# Side-chain changes in a nanobody designed against GcrA

The starting design was a 119-residue nanobody (VHH), modelled with its three complementarity-determining regions (CDRs) resting on a largely helical surface of the GcrA cell cycle regulator from Syntrophobacteraceae.

Target sequence, possibly one domain of the protein: MTFEQLMEKLDALEARCPKLGHQVSFGYCRRENGNLPCSRTPACWQHRFHAEAVLRRLLTPEEWDAAFSKAPKPRVDSLLEAIEAAKTRRSASP

Starting nanobody sequence: QVQLVESGGGVVQPGRSLRLSCAASGFTSSLYPMGWYRQAPGKQRELVAYIGYLGSTTRYADSVKGRFTISRDNSKNTMYLQMNSLKPEDTAVYYCARLEGADLEADYWGQGTQVTVSS

Computed backbone of the complex, before any changes:
């Protein structure tokens, strides 16, 4: 199964959104915040599949931080700093 | 088959502009961050800019910040690099690449397009 085939299946999965009060798809949740995921997306979907792993493959480190870590860090000003931060986050994973 | 094809390179005078395009095929481009790299003679290939999978986030090397703009049109499976205020130091072969978001590692490359900035 290719990643594209996996995403087609995952995007079609539905779950009740506690914020909206009705069923939504994973495809909706991962795009609902201005083409970024809703901040609750990992928590809402972790029991269905490895949602964090999927999202980390899709998102750059800056997108991850914007969606899930709150306010952007003003000190990440260069491409080199962004790349090093991404490598550090990956190696720091439990 | 994954394929990336760059176009828009050329020879221009300092201070002029070029727009590079990267046409993607064989994959769903909206699932991948993408980047522009360049390699000058005798130097290592360097990441110039990257753009998030839906175009929400961009990053630039300090040497091009304010002059270059990366963008994408996922409906056309195409990424762009608008290069303004070109300098001789921008002379290089420019490559587009498909990235993995977490590591920003490239797994597929285009053939490259030459950009030469000379007076």
């Amino acid at each position: 199964m290719t990643f594209e085939q996996l995403m087609e299946k995952l995007d079609a999965l539905e779950a009740r959104c506690p914020k909206l009060g009705h069923q939504v798809s994973f495809g909706y949740c991962r795009r609902e915040n201005g083409n970024l995921p809703c901040s609750r997306t990992p928590a809402c979907w972790q029991h269905r599949f490895h949602a964090e792993a999927v999202l980390r493959r899709l998102l750059t480190p800056e997108e991850w931080d914007a969606a899930f870590s709150k306010a952007p860090k003003p000190r990440v000003d260069s491409l080199l700093e962004a790349i090093e931060a991404a490598k550090t986050r990956r190696s720091a994973s439990p | 088959q994954v394929q990336l094809v760059e176009s828009g390179g050329g020879v221009v005078q300092p201070g002029r502009s070029l727009r590079l395009s990267c046409a993607a095929s064989g994959f769903t481009s909206s699932l991948y961050p993408m980047g522009w790299y360049r390699q000058a003679p005798g130097k290592q290939r360097e990441l110039v800019a990257y753009i998030g999978y839906l175009g929400s986030t961009t990053r630039y090397a300090d040497s091009v910040k304010g002059r270059f703009t990366i963008s994408r049109d996922n409906s056309k499976n195409t990424m762009y690099l608008q290069m303004n205020s070109l300098k001789p130091e921008d002379t290089a072969v420019y490559y587009c690449a498909r990235l993995e978001g977490a590591d920003l590692e490239a797994d597929y490359w285009g053939q490259g397009t030459q950009v030469t900035v000379s007076s």

Residues are numbered sequentially along each chain, without an antibody numbering scheme. Nothing was tested at the bench; all structures and effects on binding are a model's predictions.

CDR1 lay against target F3, E4, M7, L58 and T60. CDR2 spanned the target surface from R30, R31 and the loop around N35 to the acidic pair E62 and E63, where binder R59 formed a salt bridge with E62. CDR3 made backbone hydrogen bonds with target R56 and R57 and also reached R90.

Each variant carried one mutation in the nanobody and was compared with the parent sequence, meaning the best design up to that point.

## Y50F

Binder Y50, in CDR2, lay against target T60 and E62 and hydrogen-bonded to E62. Phenylalanine kept the ring and removed the hydroxyl. The variant was predicted to bind worse. The model could not place it reliably on the target, but the small chemical difference suggests that the bond from hydroxyl to glutamate mattered.

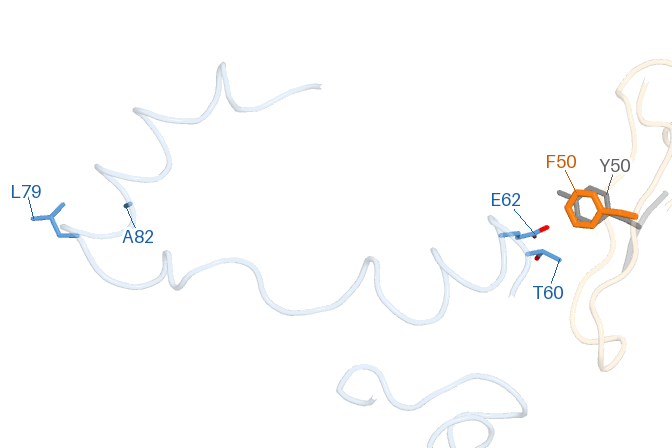
Y50F, with the old side chain in gray, the new one in orange, and target residues including T60 and E62 in blue. These views use one predicted model apiece and draw its polar contacts as dashes; the discussion ignores those that don't recur across predictions.

## G52D

Aspartate replaced binder G52, a CDR2 residue that only grazed target T60 and E63. The calculation disfavored this mutation and gave no dependable arrangement of the complex. There may have been little room for a side chain, and a carboxylate near target E63 could have added charge repulsion.

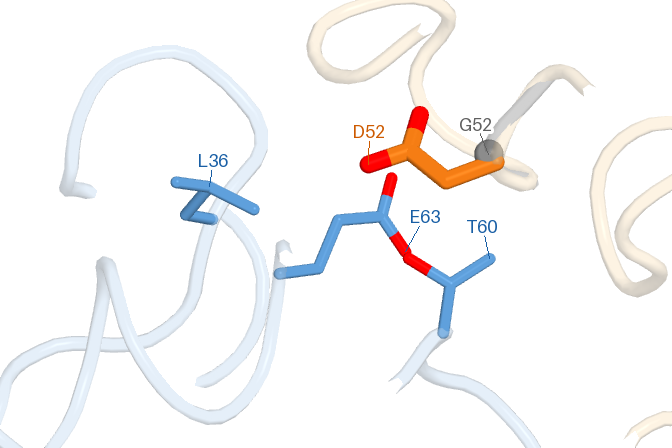
G52D laid onto the parent's pose, with target L36, T60 and E63.

## G101Y

In CDR3, binder G101 hydrogen-bonded through its backbone to the backbone of target R57. With tyrosine there, the nanobody was expected to be a weaker binder. Its position on the target was uncertain. Glycine permits close approaches and unusual backbone angles, either of which this pairing may have required.

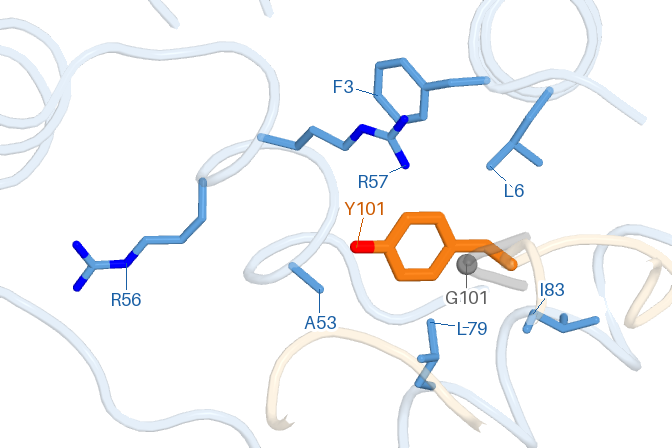
G101Y among target residues including F3, R56 and R57.

## L31D

Binder L31, in CDR1, nestled against target F3, E4, M7 and L58. Changing it to aspartate made the nanobody less likely to bind, by the model. No trustworthy pose emerged. A charged group would probably be costly to bury in this mostly hydrophobic patch, particularly beside the acidic E4.

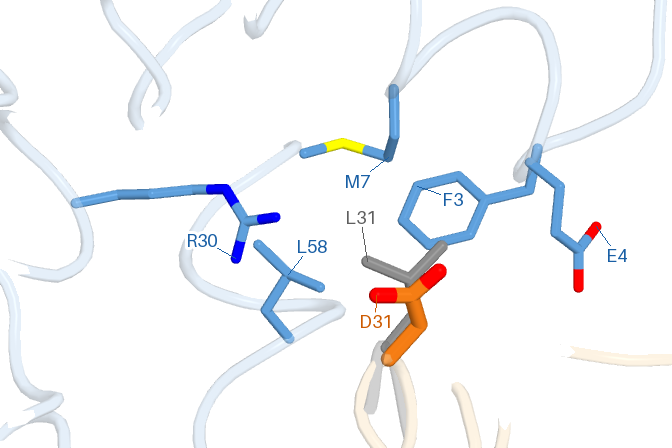
L31D superimposed on the parent's pose, with target F3, E4, M7, R30 and L58.

## G52Y

This variant put tyrosine at binder G52, where the glycine had made only glancing contact with target T60 and E63. It was predicted to bind worse, and its contacts could not be assigned with confidence. Since a small acid and a large neutral ring were both disfavored, lack of space was a more plausible common cause than charge.

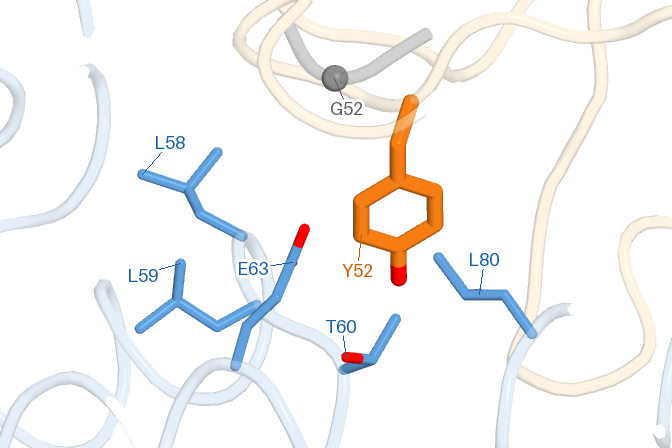
G52Y with target L58, L59, T60, E63 and L80.

## T28F

Binder T28, in CDR1, just brushed target E4 and was mutated to phenylalanine. The result was expected to be a weaker binder. The model did not settle on a reliable complex, and the light original contact does little to explain the loss.

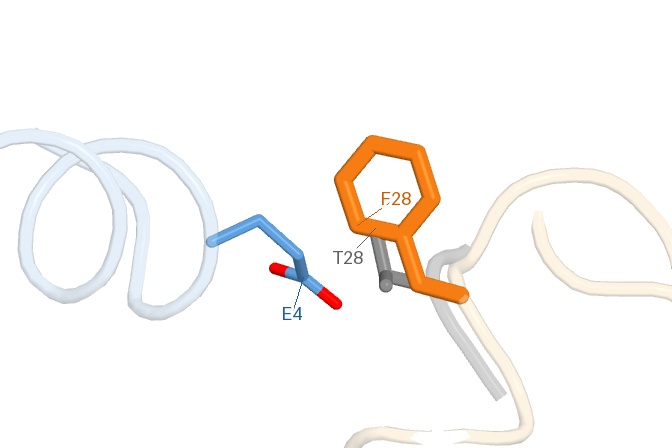
T28F overlaid on the parent's pose beside target E4.

## Y53D

Binder Y53, in CDR2, hydrogen-bonded to the backbone of target R30 while leaning on target L58 and L59. Aspartate in its place was disfavored by the calculation. The geometry of the complex was left in doubt. A short, charged side chain probably could neither cover the leucines nor reach across to R30.

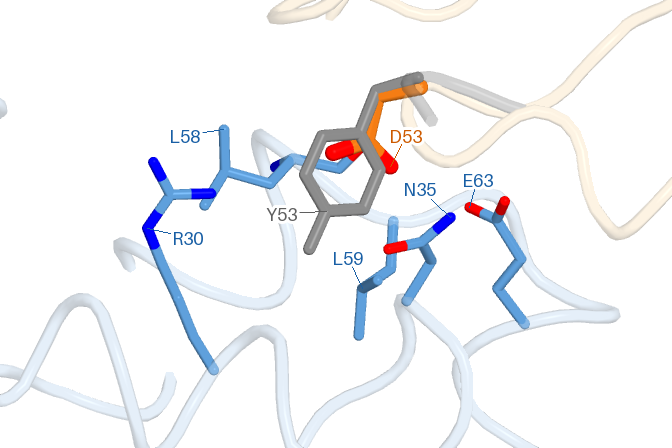
Y53D placed on the parent's pose, with target residues including R30, L58 and L59.

## Y53M

Methionine was next substituted for binder Y53, the residue bridging the backbone of target R30 and target L58 and L59. The model judged this variant less likely to bind and offered no convincing placement for it. Methionine suits leucine neighbors but lacks both ring and hydroxyl, so hydrophobic character alone appeared insufficient.

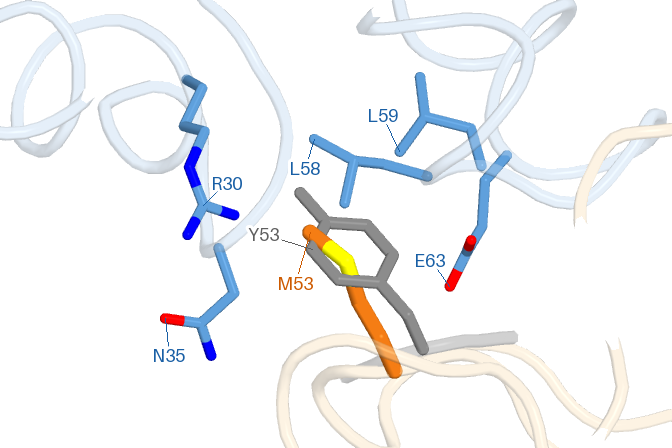
Y53M with target R30, N35, L58, L59 and E63.

## D103T

Binder D103, in CDR3, rested against target R90 and was changed to threonine. This variant was predicted to bind better than the starting design and became the parent sequence.

T103 also rested against R90, so the contacts do not explain the gain. An aspartate beside an arginine can look ideal, but the model had shown no salt bridge between them, and the charge may have contributed little.

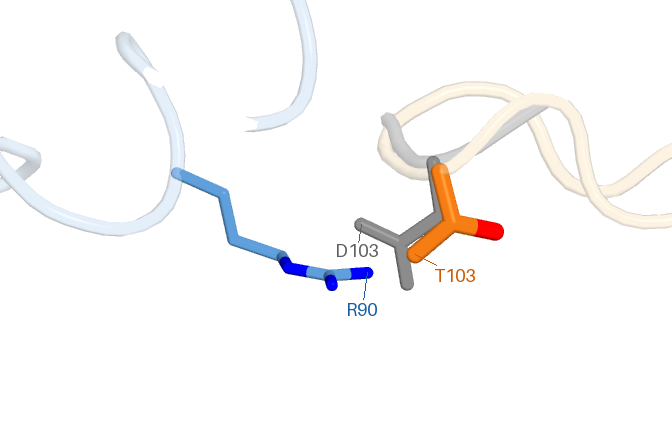
D103T beside target R90.

## L31N

On the D103T parent, asparagine replaced binder L31 in its patch of target F3, E4, M7 and L58. The calculation disfavored the mutation.

N31 kept only M7 of those partners and formed a hydrogen bond to target R30. Nearby, binder T28 gained hydrogen bonding to target E4, and binder Y32 came against target F3. These additions apparently did not repay the lost hydrophobic packing. Taken with L31D, the result suggested that the patch preferred a nonpolar side chain to a polar one, charged or not.

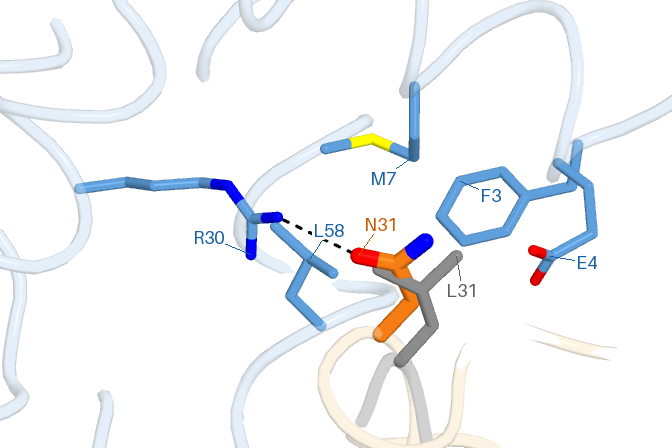
L31N with target F3, E4, M7, R30 and L58.

## G101L

Leucine was introduced at binder G101, whose backbone paired with that of target R57. This variant was expected to be a far weaker binder, and no credible docking was obtained. With both an aromatic and an aliphatic replacement disfavored, the loop seemed to depend on the small size or flexibility of glycine.

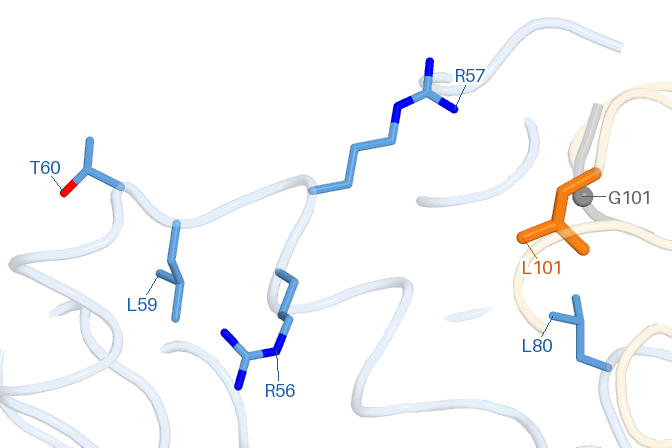
G101L near target R56, R57, L59, T60 and L80.

## L54F

Binder L54, in CDR2, sat against target R31 and N35. Phenylalanine offered a larger, flatter hydrophobic surface. The variant was predicted to bind worse.

F54 kept the same partners, but other contacts shifted. Binder Y53 gained a hydrogen bond to the backbone of target N35 and contact with target E63, while leaving target L58. Binder T57 picked up target E62, binder L31 lost target F3, and binder S56 lost target L36. Accommodating the ring may thus have cost hydrophobic packing elsewhere.

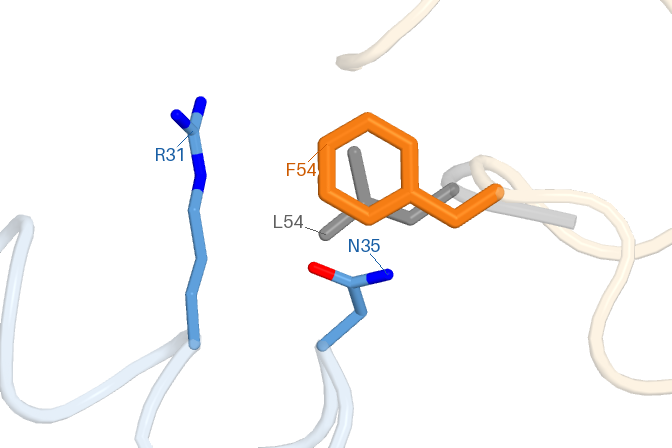
L54F against target R31 and N35.

## S56I

In the parent sequence, binder S56 of CDR2 hydrogen-bonded to the backbone of target G34 and touched target L36. Mutation to isoleucine left the nanobody less likely to bind, by the model. I56 lay against target N35 and made neither earlier contact. Lacking a hydroxyl, it could not hydrogen-bond to this loop through its side chain, which probably accounted for the loss.

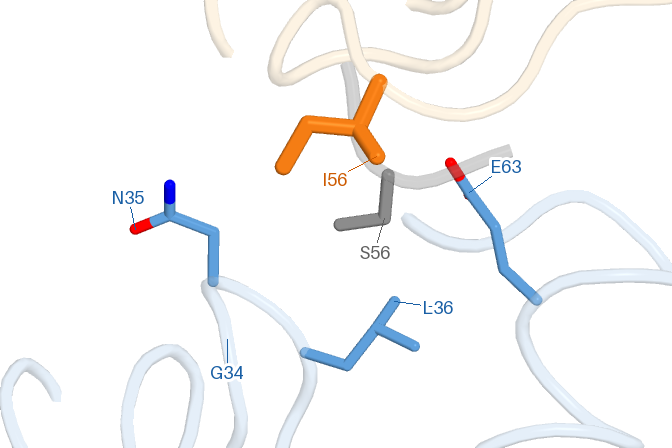
S56I with target G34, N35, L36 and E63.

## S56T

Threonine was then tried at binder S56, the partner of the target G34 backbone and of target L36. The calculation favored this variant, and S56T joined D103T in the parent sequence.

T56 exchanged the serine's contacts for a hydrogen bond to target N35. Threonine and isoleucine both branch at the beta carbon, but threonine is smaller and keeps a hydroxyl. The comparison suggested that a compact hydrogen-bonding group suited the loop, with the added methyl perhaps helping to orient it.

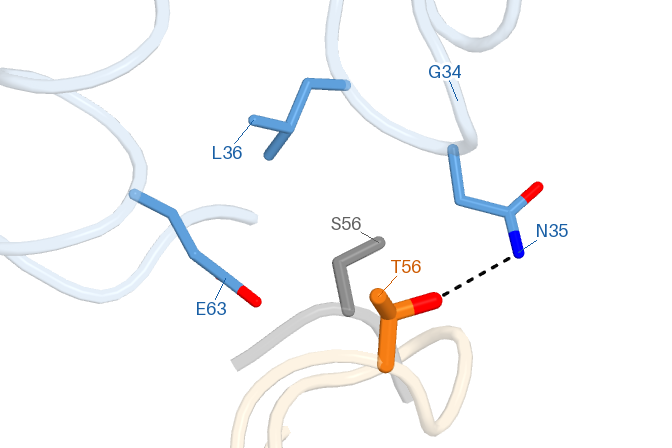
S56T with target G34, N35, L36 and E63.

## Y53F

In the S56T/D103T parent, binder Y53 hydrogen-bonded to target R30 and covered target L58 and L59. Phenylalanine removed only its hydroxyl. The variant was predicted to bind far worse, and the model could not locate it on the target with any certainty. Aspartate, methionine and phenylalanine had all fallen short, implying that the site called for a hydroxyl held at the end of a ring.

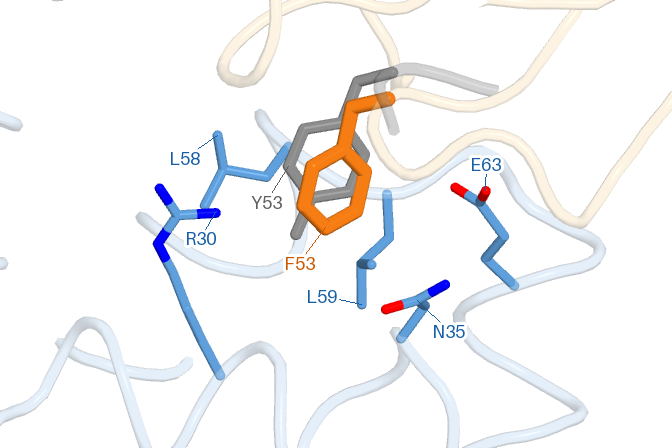
Y53F among target residues including R30, L58 and L59.

## P33R

Binder P33, in CDR1, was in contact with target T60. Replacing it with arginine gave what was expected to be a much weaker binder. No reliable structure of the complex resulted. Although the acidic target E62 and E63 were nearby, a long, charged side chain probably did not fit the space that proline had occupied.

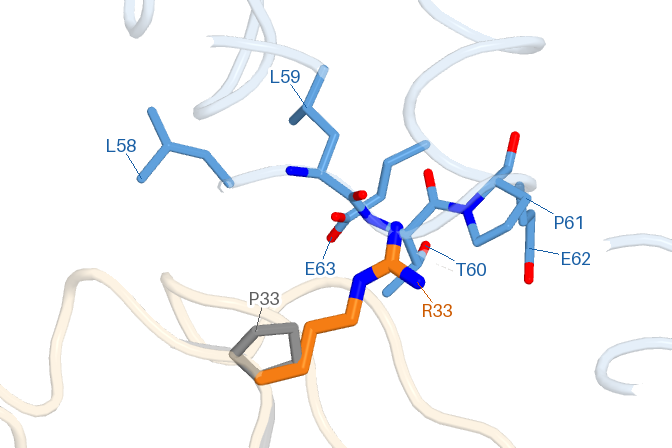
P33R laid onto the parent's pose, with target L58 through E63.

## P33V

Valine was also substituted for binder P33, opposite target T60. By the model, this variant was far more likely to bind, and the mutation was kept.

V33 still met T60, while binder Y53 lost contact with target L59 and binder L104 lost contact with T60. These changes do not explain so large a gain. Valine is compact and nonpolar, unlike arginine, and it restores the backbone NH that proline lacks, so it may have filled the same space with less strain.

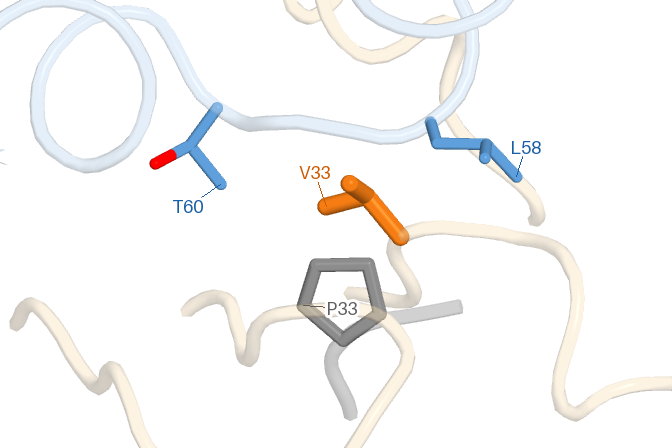
P33V beside target L58 and T60.

## The P33V/S56T/D103T design

The best design of the series carried P33V/S56T/D103T. It was predicted to bind far better than the starting design, and its interface was modelled with confidence.

Final nanobody sequence: QVQLVESGGGVVQPGRSLRLSCAASGFTSSLYVMGWYRQAPGKQRELVAYIGYLGTTTRYADSVKGRFTISRDNSKNTMYLQMNSLKPEDTAVYYCARLEGATLEADYWGQGTQVTVSS

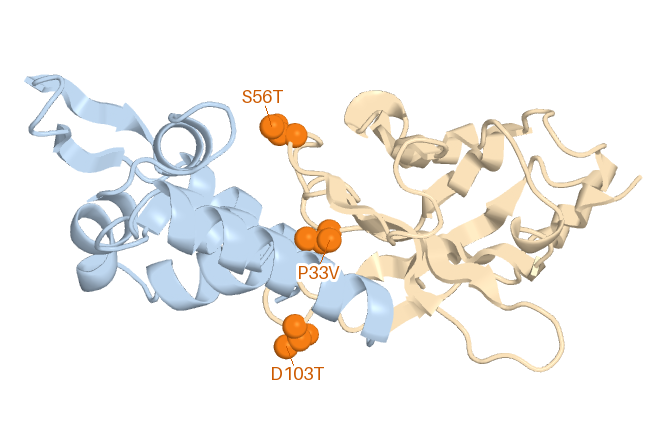
The whole final complex, with the target in pale blue, the binder in pale orange and the side chains of P33V/S56T/D103T as orange spheres.

## What the predictions favor against GcrA

In CDR1, the predictions favored a hydrophobic leucine at position 31 against target F3, M7 and L58, and a compact valine at 33 against target T60. Binder Y32 and T28 supplied hydrogen bonds to target E4.

In CDR2, they favored well-placed hydroxyls: tyrosine at 50 for target E62, tyrosine at 53 for target R30, and threonine at 56 for target N35. Leucine was preferred to phenylalanine at 54. Binder T57 and R59 engaged target E63 and E62, respectively, although neither position was varied.

In CDR3, glycine was favored at 101, where it and binder A102 paired with the backbone of target R57 and R56, while binder L104 rested on target P61. Threonine was preferred to aspartate at 103, though it was not among the main contacts of the final complex.

The changes to avoid, by these predictions, were replacing binder G52 or G101, putting a polar residue at 31, adding bulk at 28, 33 or 54, and removing the hydroxyl at 50, 53 or 56.